Student: The target is an ankyrin repeat domain-containing protein from the Terrabacteria group: MNNKKRYPVLHTEEEIIQRLCFLIINKNTAEFEYRLNQGIDPNIKVEGTPILMIASQFSLIDIEDKRAFEIVQLLLRYGANPLETDLTGKNAIDLLLTESEKEEKQLQSLFPSFIPYQKREILSHVI

The starting design is a 64-residue minibinder: MDLEKLEKKKKKFDKLLEKKMKEAEEVEDPEEAEALSALLKRLEKAIDKLFKRAMLKEDEELEE

Folding the sequences together gives this model.
């Protein structure tokens, strides 16, 4: 019998941020959703950067595992605002928007598993 | 979970980003090559921040 809880209790915003970052890296969608259900703010910022942006950027890097984008979808479902900006004024949509079809094709050549519906899904949550 | 595991994952992503940066340098249009390199550097910074924040609090986790 294990005396430790599967999902540890988090007491501070800093502990919450650390745990969410850990869950993004490990693509632990089950615990990530649990944390959102417990009332963690989906618009929380890490050093001024919305966690939605961080999860979105990670999903571009870890493209072989669709669970990385599932964390983005969880955040959006629980109310993350894709228009929230980082300290440079960029938001999660700016990561995926291109101004031309040529630029989009080049992004897909670098990340061959990039799926245009991921871009559309983030856009669908714009107020 | 394990700091050693996180460090191993970090090295894997750093190598992937290096590979992608070399691919971006091979893009024929110099304006697009520069834009893609800037995107990759931004992603590198985001990954560094993500791992740094995940590693700082690993040993302070858990309350019985």
């Amino acid at each position: 019998m294990n005396n430790k809880k599967r999902y540890p209790v988090l007491h501070t915003e800093e502990e919450i941020i650390q745990r969410l970052c850990f869950l993004i890296i490990n693509k632990n969608t089950a615990e990530f959703e649990y944390r959102l259900n417990q009332g963690i703010d989906p618009n929380i910022k890490v050093e001024g950067t919305p966690i939605l942006m961080i999860a979105s950027q990670f999903s571009l890097i870890d493209i072989e595992d669709k669970r990385a984008f599932e964390i983005v979808q969880l955040l959006l479902r629980y109310g993350a605002n894709p228009l929230e900006t980082d300290l440079t004024g960029k938001n999660a949509i700016d990561l995926l928007l291109t101004e031309s079809e040529k630029e989009e094709k080049q992004l897909q050549s670098l990340f061959p598993s990039f799926i245009p519906y991921q871009k559309r899904e983030i856009l669908s949550h714009v107020i | 979970m394990d700091l050693e595991k996180l460090e191993k994952k970090k090295k894997k992503f750093d190598k992937l980003l290096e590979k992608k940066m070399k691919e971006a340098e091979e893009v024929e249009d110099p304006e697009e090559a520069e834009a893609l390199s800037a995107l990759l550097k931004r992603l590198e910074k985001a990954i560094d921040k993500l791992f740094k924040r995940a590693m700082l609090k690993e040993d302070e986790e858990l309350e019985e």

Where do they meet?

Tutor: The binder's two helices cover a hydrophobic stretch running from target Cys21, Phe22 and Ile25 through Phe58 and Ile61 to Leu110 and Phe111, bordered by acidic Glu47 and Asp62. All structures and binding effects here are computed predictions, not laboratory measurements.

Student: The first candidate is Arg42→Tyr + Leu62→His. Binder Arg42 grazes target Gln57 and Leu95, while Leu62, in the binder's tail, has no steady partner. What happens?

Tutor: It is a far poorer predicted binder, with no reliable placement on the target, so neither swap can be singled out.

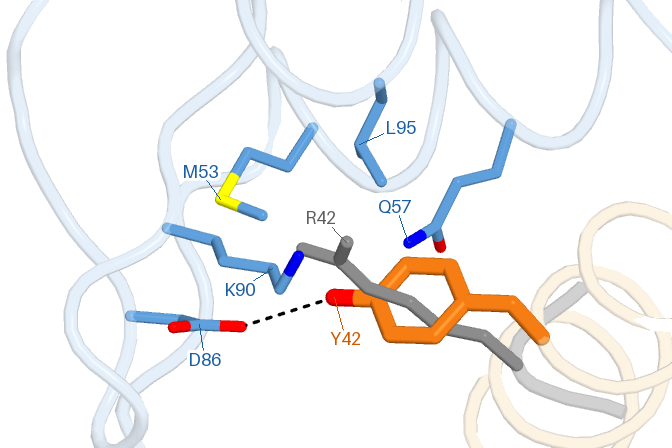
Arg42→Tyr, with the old side chain gray, the new one orange, and target residues including Gln57 and Leu95 blue. These views use one predicted model apiece and draw its polar contacts as dashes; the text counts only contacts that most of the models share.

Student: And Glu58→Lys, at a tail position that skims target Gln18?

Tutor: Predicted affinity is about unchanged. Lysine only brushes target Gln18 and Phe22, so charge probably matters little here.

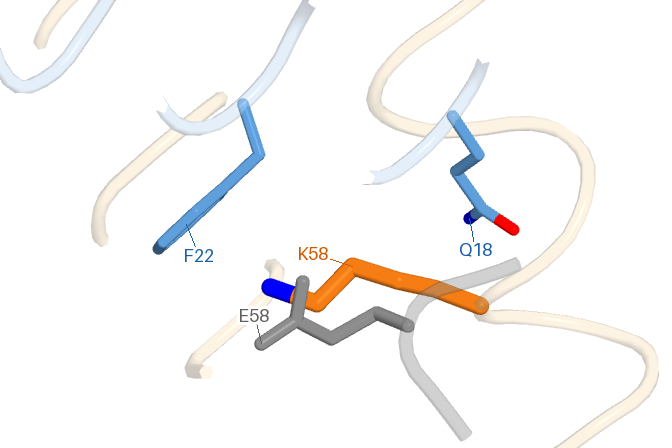
Glu58→Lys beside target Gln18 and Phe22.

Student: Phe51, on the binder's second helix, rests against target Ile25. What about Phe51→Met?

Tutor: It ranks far lower, without a dependable bound structure. The rigid ring may provide support that flexible methionine cannot.

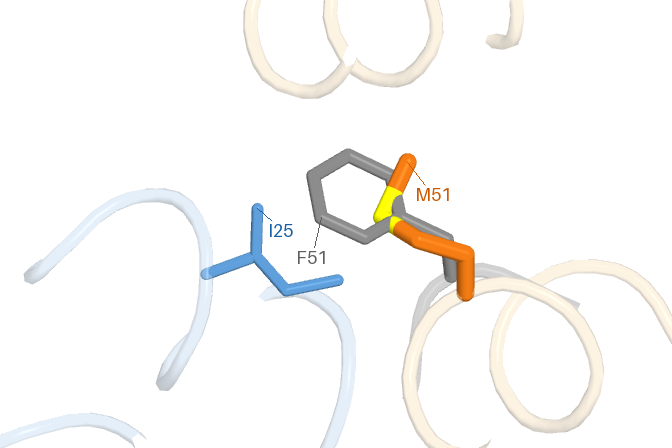
Phe51→Met beside target Ile25.

Student: How about Lys9→Val + Lys57→Asn? The first lysine grazes target Ile25 and Asn26; the second leans on target Gln18.

Tutor: The pair is predicted to be very harmful. Its placement is too uncertain for contacts to explain why.

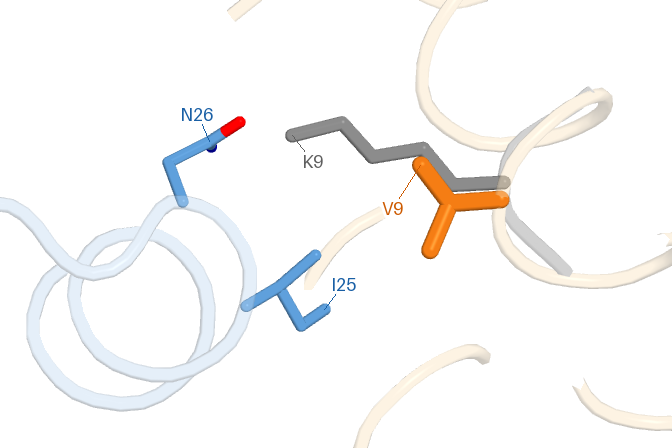
Lys9→Val, overlaid on the earlier pose, near target Ile25 and Asn26.

Student: What if that Gln18 neighbour changes alone, as Lys57→Thr?

Tutor: It ranks about level, so the start remains the incumbent. Threonine meets target Phe22 and hydrogen-bonds to Gln18's backbone, but binder Ala54 loses its bond to that glutamine, perhaps cancelling the gain.

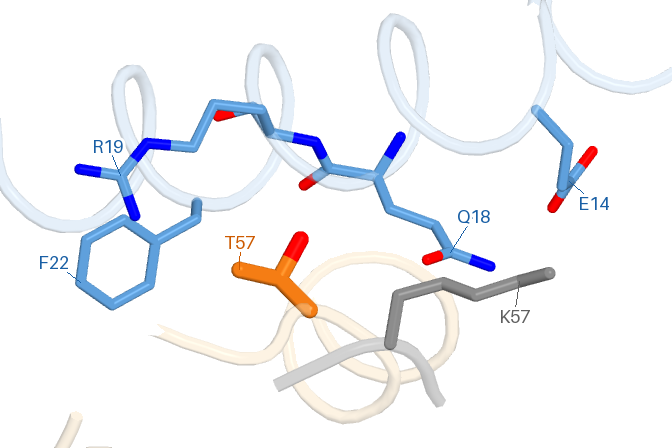
Lys57→Thr among target Gln18, Arg19 and Phe22.

Student: Next is Leu43→Met + Arg53→Tyr, both on the second helix. The leucine sits among target Gln57, Leu60, Ile61 and Phe111. The arginine lies against target Ile17, Cys21 and Val46 and salt-bridges Glu47.

Tutor: This is a better predicted binder and becomes the incumbent. Methionine keeps leucine's partners. Tyrosine keeps arginine's packing, adds target Gln18 and hydrogen-bonds to Glu47, whose salt bridge passes to binder Lys52. A ring with a polar tip plausibly suits this mixed surface, though either swap could be responsible.

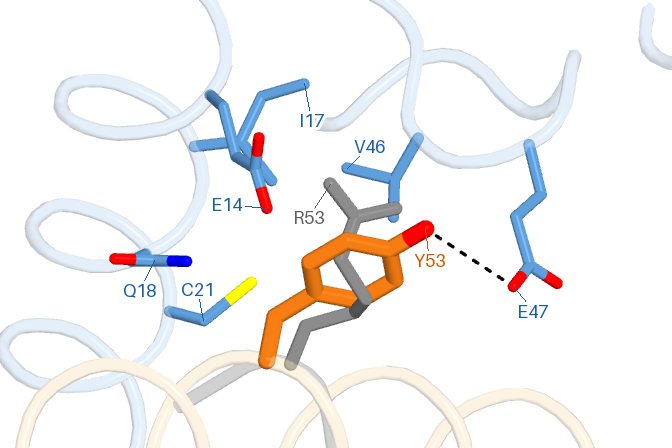
Arg53→Tyr among target Ile17, Gln18, Cys21, Val46 and Glu47.

Student: What does Arg42→Ile do, given arginine's faint contact with target Gln57 and Leu95?

Tutor: It underperforms in silico. Isoleucine reaches target Lys90 and Leu95, but binder Tyr53 leaves target Gln18. Packing here may disturb the helix further along.

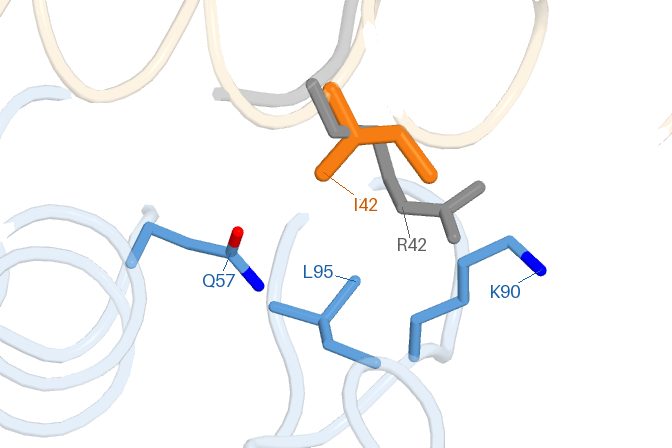
Arg42→Ile near target Gln57, Lys90 and Leu95.

Student: And Lys49→Arg + Leu56→Ile? The lysine hydrogen-bonds to target Thr49, and the leucine touches target Gln18.

Tutor: Predicted affinity is lower. Both contacts survive, and arginine adds a salt bridge to target Glu47, so the contacts leave the decline unexplained.

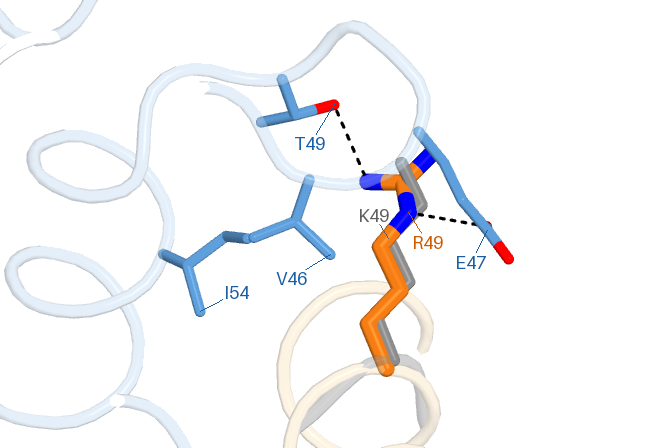
Lys49→Arg near target Val46, Glu47 and Thr49.

Student: Consider Phe13→Arg + Leu56→Val. The phenylalanine, on the first helix, covers target Phe58, Ile61 and Asp62; the leucine still meets target Gln18.

Tutor: Together they are predicted to be harmless, but the incumbent stays. Valine keeps leucine's contact. Arginine pairs with target Asp62, which may offset losing Phe58 and approaching the positive Lys27.

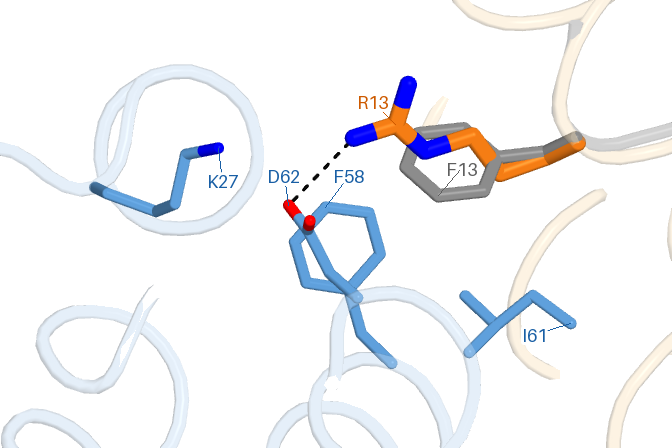
Phe13→Arg among target Lys27, Phe58, Ile61 and Asp62.

Student: What of Glu23→Phe + Met43→Leu? The glutamate skims target Leu110, and the methionine nestles among target Gln57, Leu60, Ile61 and Phe111.

Tutor: That ranks lower. Phenylalanine hardly engages, leucine trades target Leu60 for Leu95, and binder Tyr53 and Leu56 leave target Gln18. Methionine may fit better, but the accompanying swap clouds that inference.

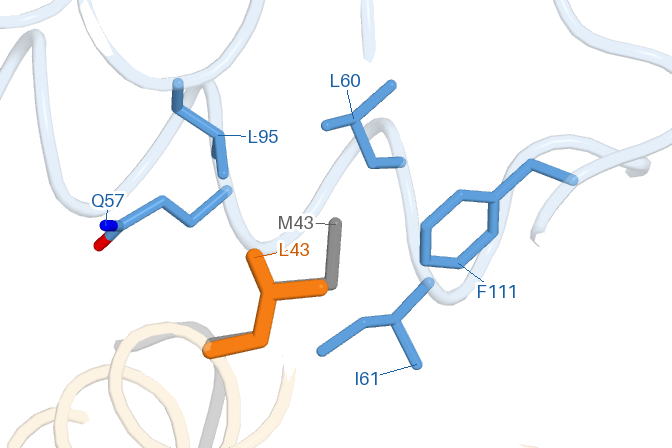
Met43→Leu among target Gln57, Leu60, Ile61, Leu95 and Phe111.

Student: Binder Leu50 contacts target Cys21, Ile24, Ile25, Ile54 and Phe58. How does Leu50→Ala fare?

Tutor: It outperforms the incumbent in silico and replaces it. Alanine retains only target Cys21 and Phe58, but binder Phe51 now reaches that phenylalanine too. Less bulk probably lets the helix settle more comfortably.

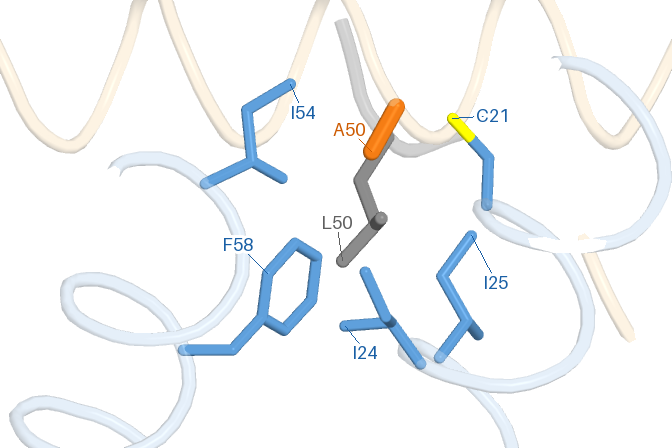
Leu50→Ala among target Cys21, Ile24, Ile25, Ile54 and Phe58.

Student: And Val27→Leu + Lys49→Thr? The valine, in the connecting loop, brushes target Gln106. The lysine lies along target Val46 and Glu47 and bonds to Thr49.

Tutor: Predicted affinity holds about steady, and neither swap is kept. Leucine stays peripheral, while threonine loses the hydrogen bond and most packing, suggesting these are dispensable.

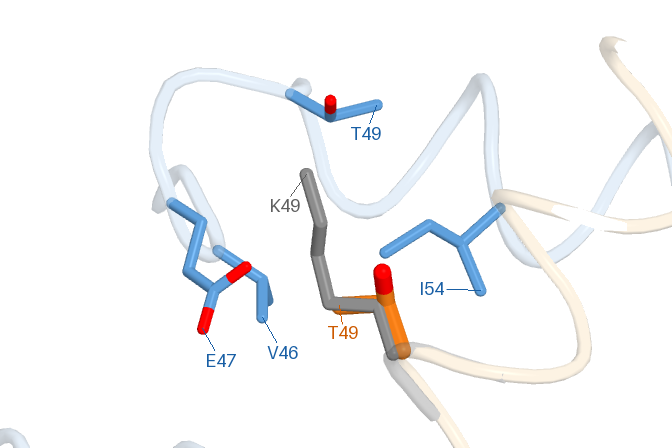
Lys49→Thr near target Val46, Glu47 and Thr49.

Student: What about Leu16→Lys + Lys57→Leu? The leucine touches target Ile61, and the lysine now only grazes target Gln18.

Tutor: Predicted affinity is higher, making this the incumbent. Binder Lys16 keeps target Ile61 and salt-bridges Asp62, as suits a carbon chain with a charged tip. Binder Leu57 covers target Gln18 and Phe22. The tail also engages: its Leu62 meets target Phe22, while its Glu61 and Glu64 make backbone hydrogen bonds with target Arg19 and Asn28. Either site might drive the gain.

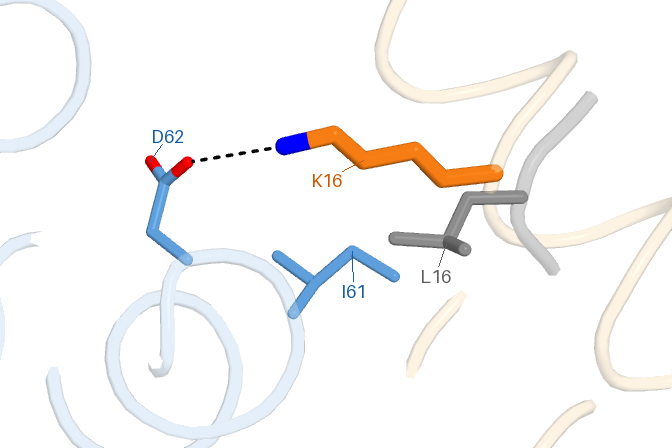
Leu16→Lys beside target Ile61 and Asp62.

Student: Then Phe51→Leu + Leu62→Tyr? The ring spans target Ile25 and Phe58, and the leucine rests on target Phe22.

Tutor: This candidate ranks far lower. Binder Leu51 misses target Phe58, tyrosine moves to target Pro8, and both tail hydrogen bonds vanish. Losing the ring plausibly hurts again, though the displaced tail may contribute.

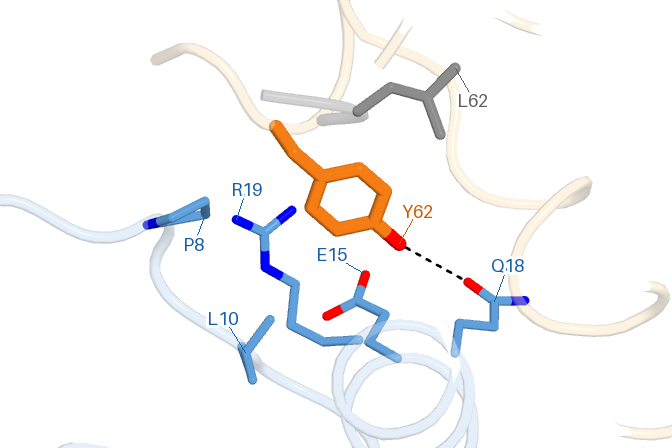
Leu62→Tyr, with the old binder overlaid on the new pose, near target Pro8, Gln18 and Arg19.

Student: How about Leu36→Tyr + Phe51→Tyr? The leucine lies against target Gln106 and Leu110, the phenylalanine against target Ile25 and Phe58.

Tutor: It is a poorer predicted binder. Binder Tyr36 bonds to the backbone of target Glu103, Gln106 and Leu107, and binder Tyr51 keeps both partners, but binder Leu17 loses target Ile61. Extra bulk or a hydroxyl in hydrophobic surroundings might be the cost.

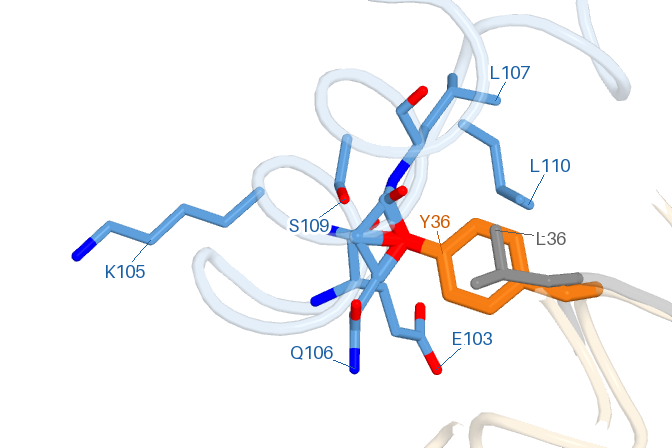
Leu36→Tyr among target Glu103, Gln106, Leu107 and Leu110.

Student: And Leu36→Ala + Lys49→Thr, changing that same leucine and the lysine on target Val46, Glu47 and Thr49?

Tutor: It ranks about the same and is not adopted. Alanine retains only target Gln106, and threonine only target Val46, so neither position seems to need a long side chain.

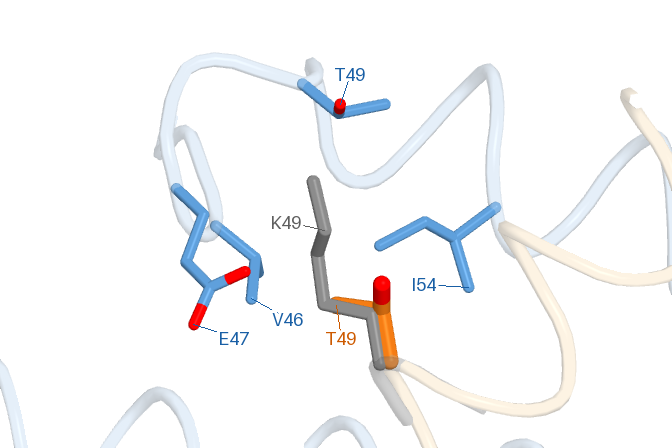
Lys49→Thr beside target Val46, Glu47, Thr49 and Ile54.

Student: Which design comes out best?

Tutor: The one carrying Leu16→Lys + Leu43→Met + Leu50→Ala + Arg53→Tyr + Lys57→Leu, a far better predicted binder than the start, with a confidently modelled interface: MDLEKLEKKKKKFDKKLEKKMKEAEEVEDPEEAEALSALLKRMEKAIDKAFKYAMLLEDEELEE

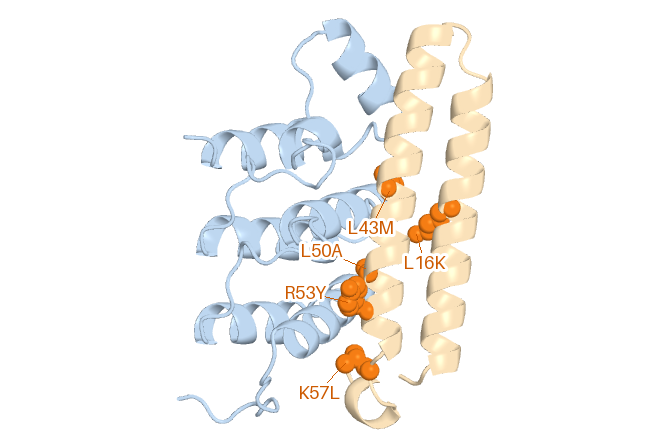
The final complex, with the target pale blue, the binder pale orange and the changed side chains as orange spheres.

Student: So what does this target want from a binder?

Tutor: The predictions favor a hydrophobic face on the second helix, with small Ala50 beside aromatic Phe51 over target Cys21, Ile25 and Phe58. Single swaps support both choices.

With less certainty, because they arrive in pairs, they favor flexible Met43 by target Leu60, Tyr53 between target Cys21 and Glu47, Lys16 reaching target Asp62, and hydrophobic Leu57 on target Phe22. Binder positions 36 and 49 appear to tolerate smaller residues, and 58 a charge reversal.

They argue against replacing binder Phe51, putting hydrophobic residues at 42 and, more tentatively, placing rings at 62. Added contacts alone do not ensure higher predicted affinity; how the whole helix fits seems to matter more.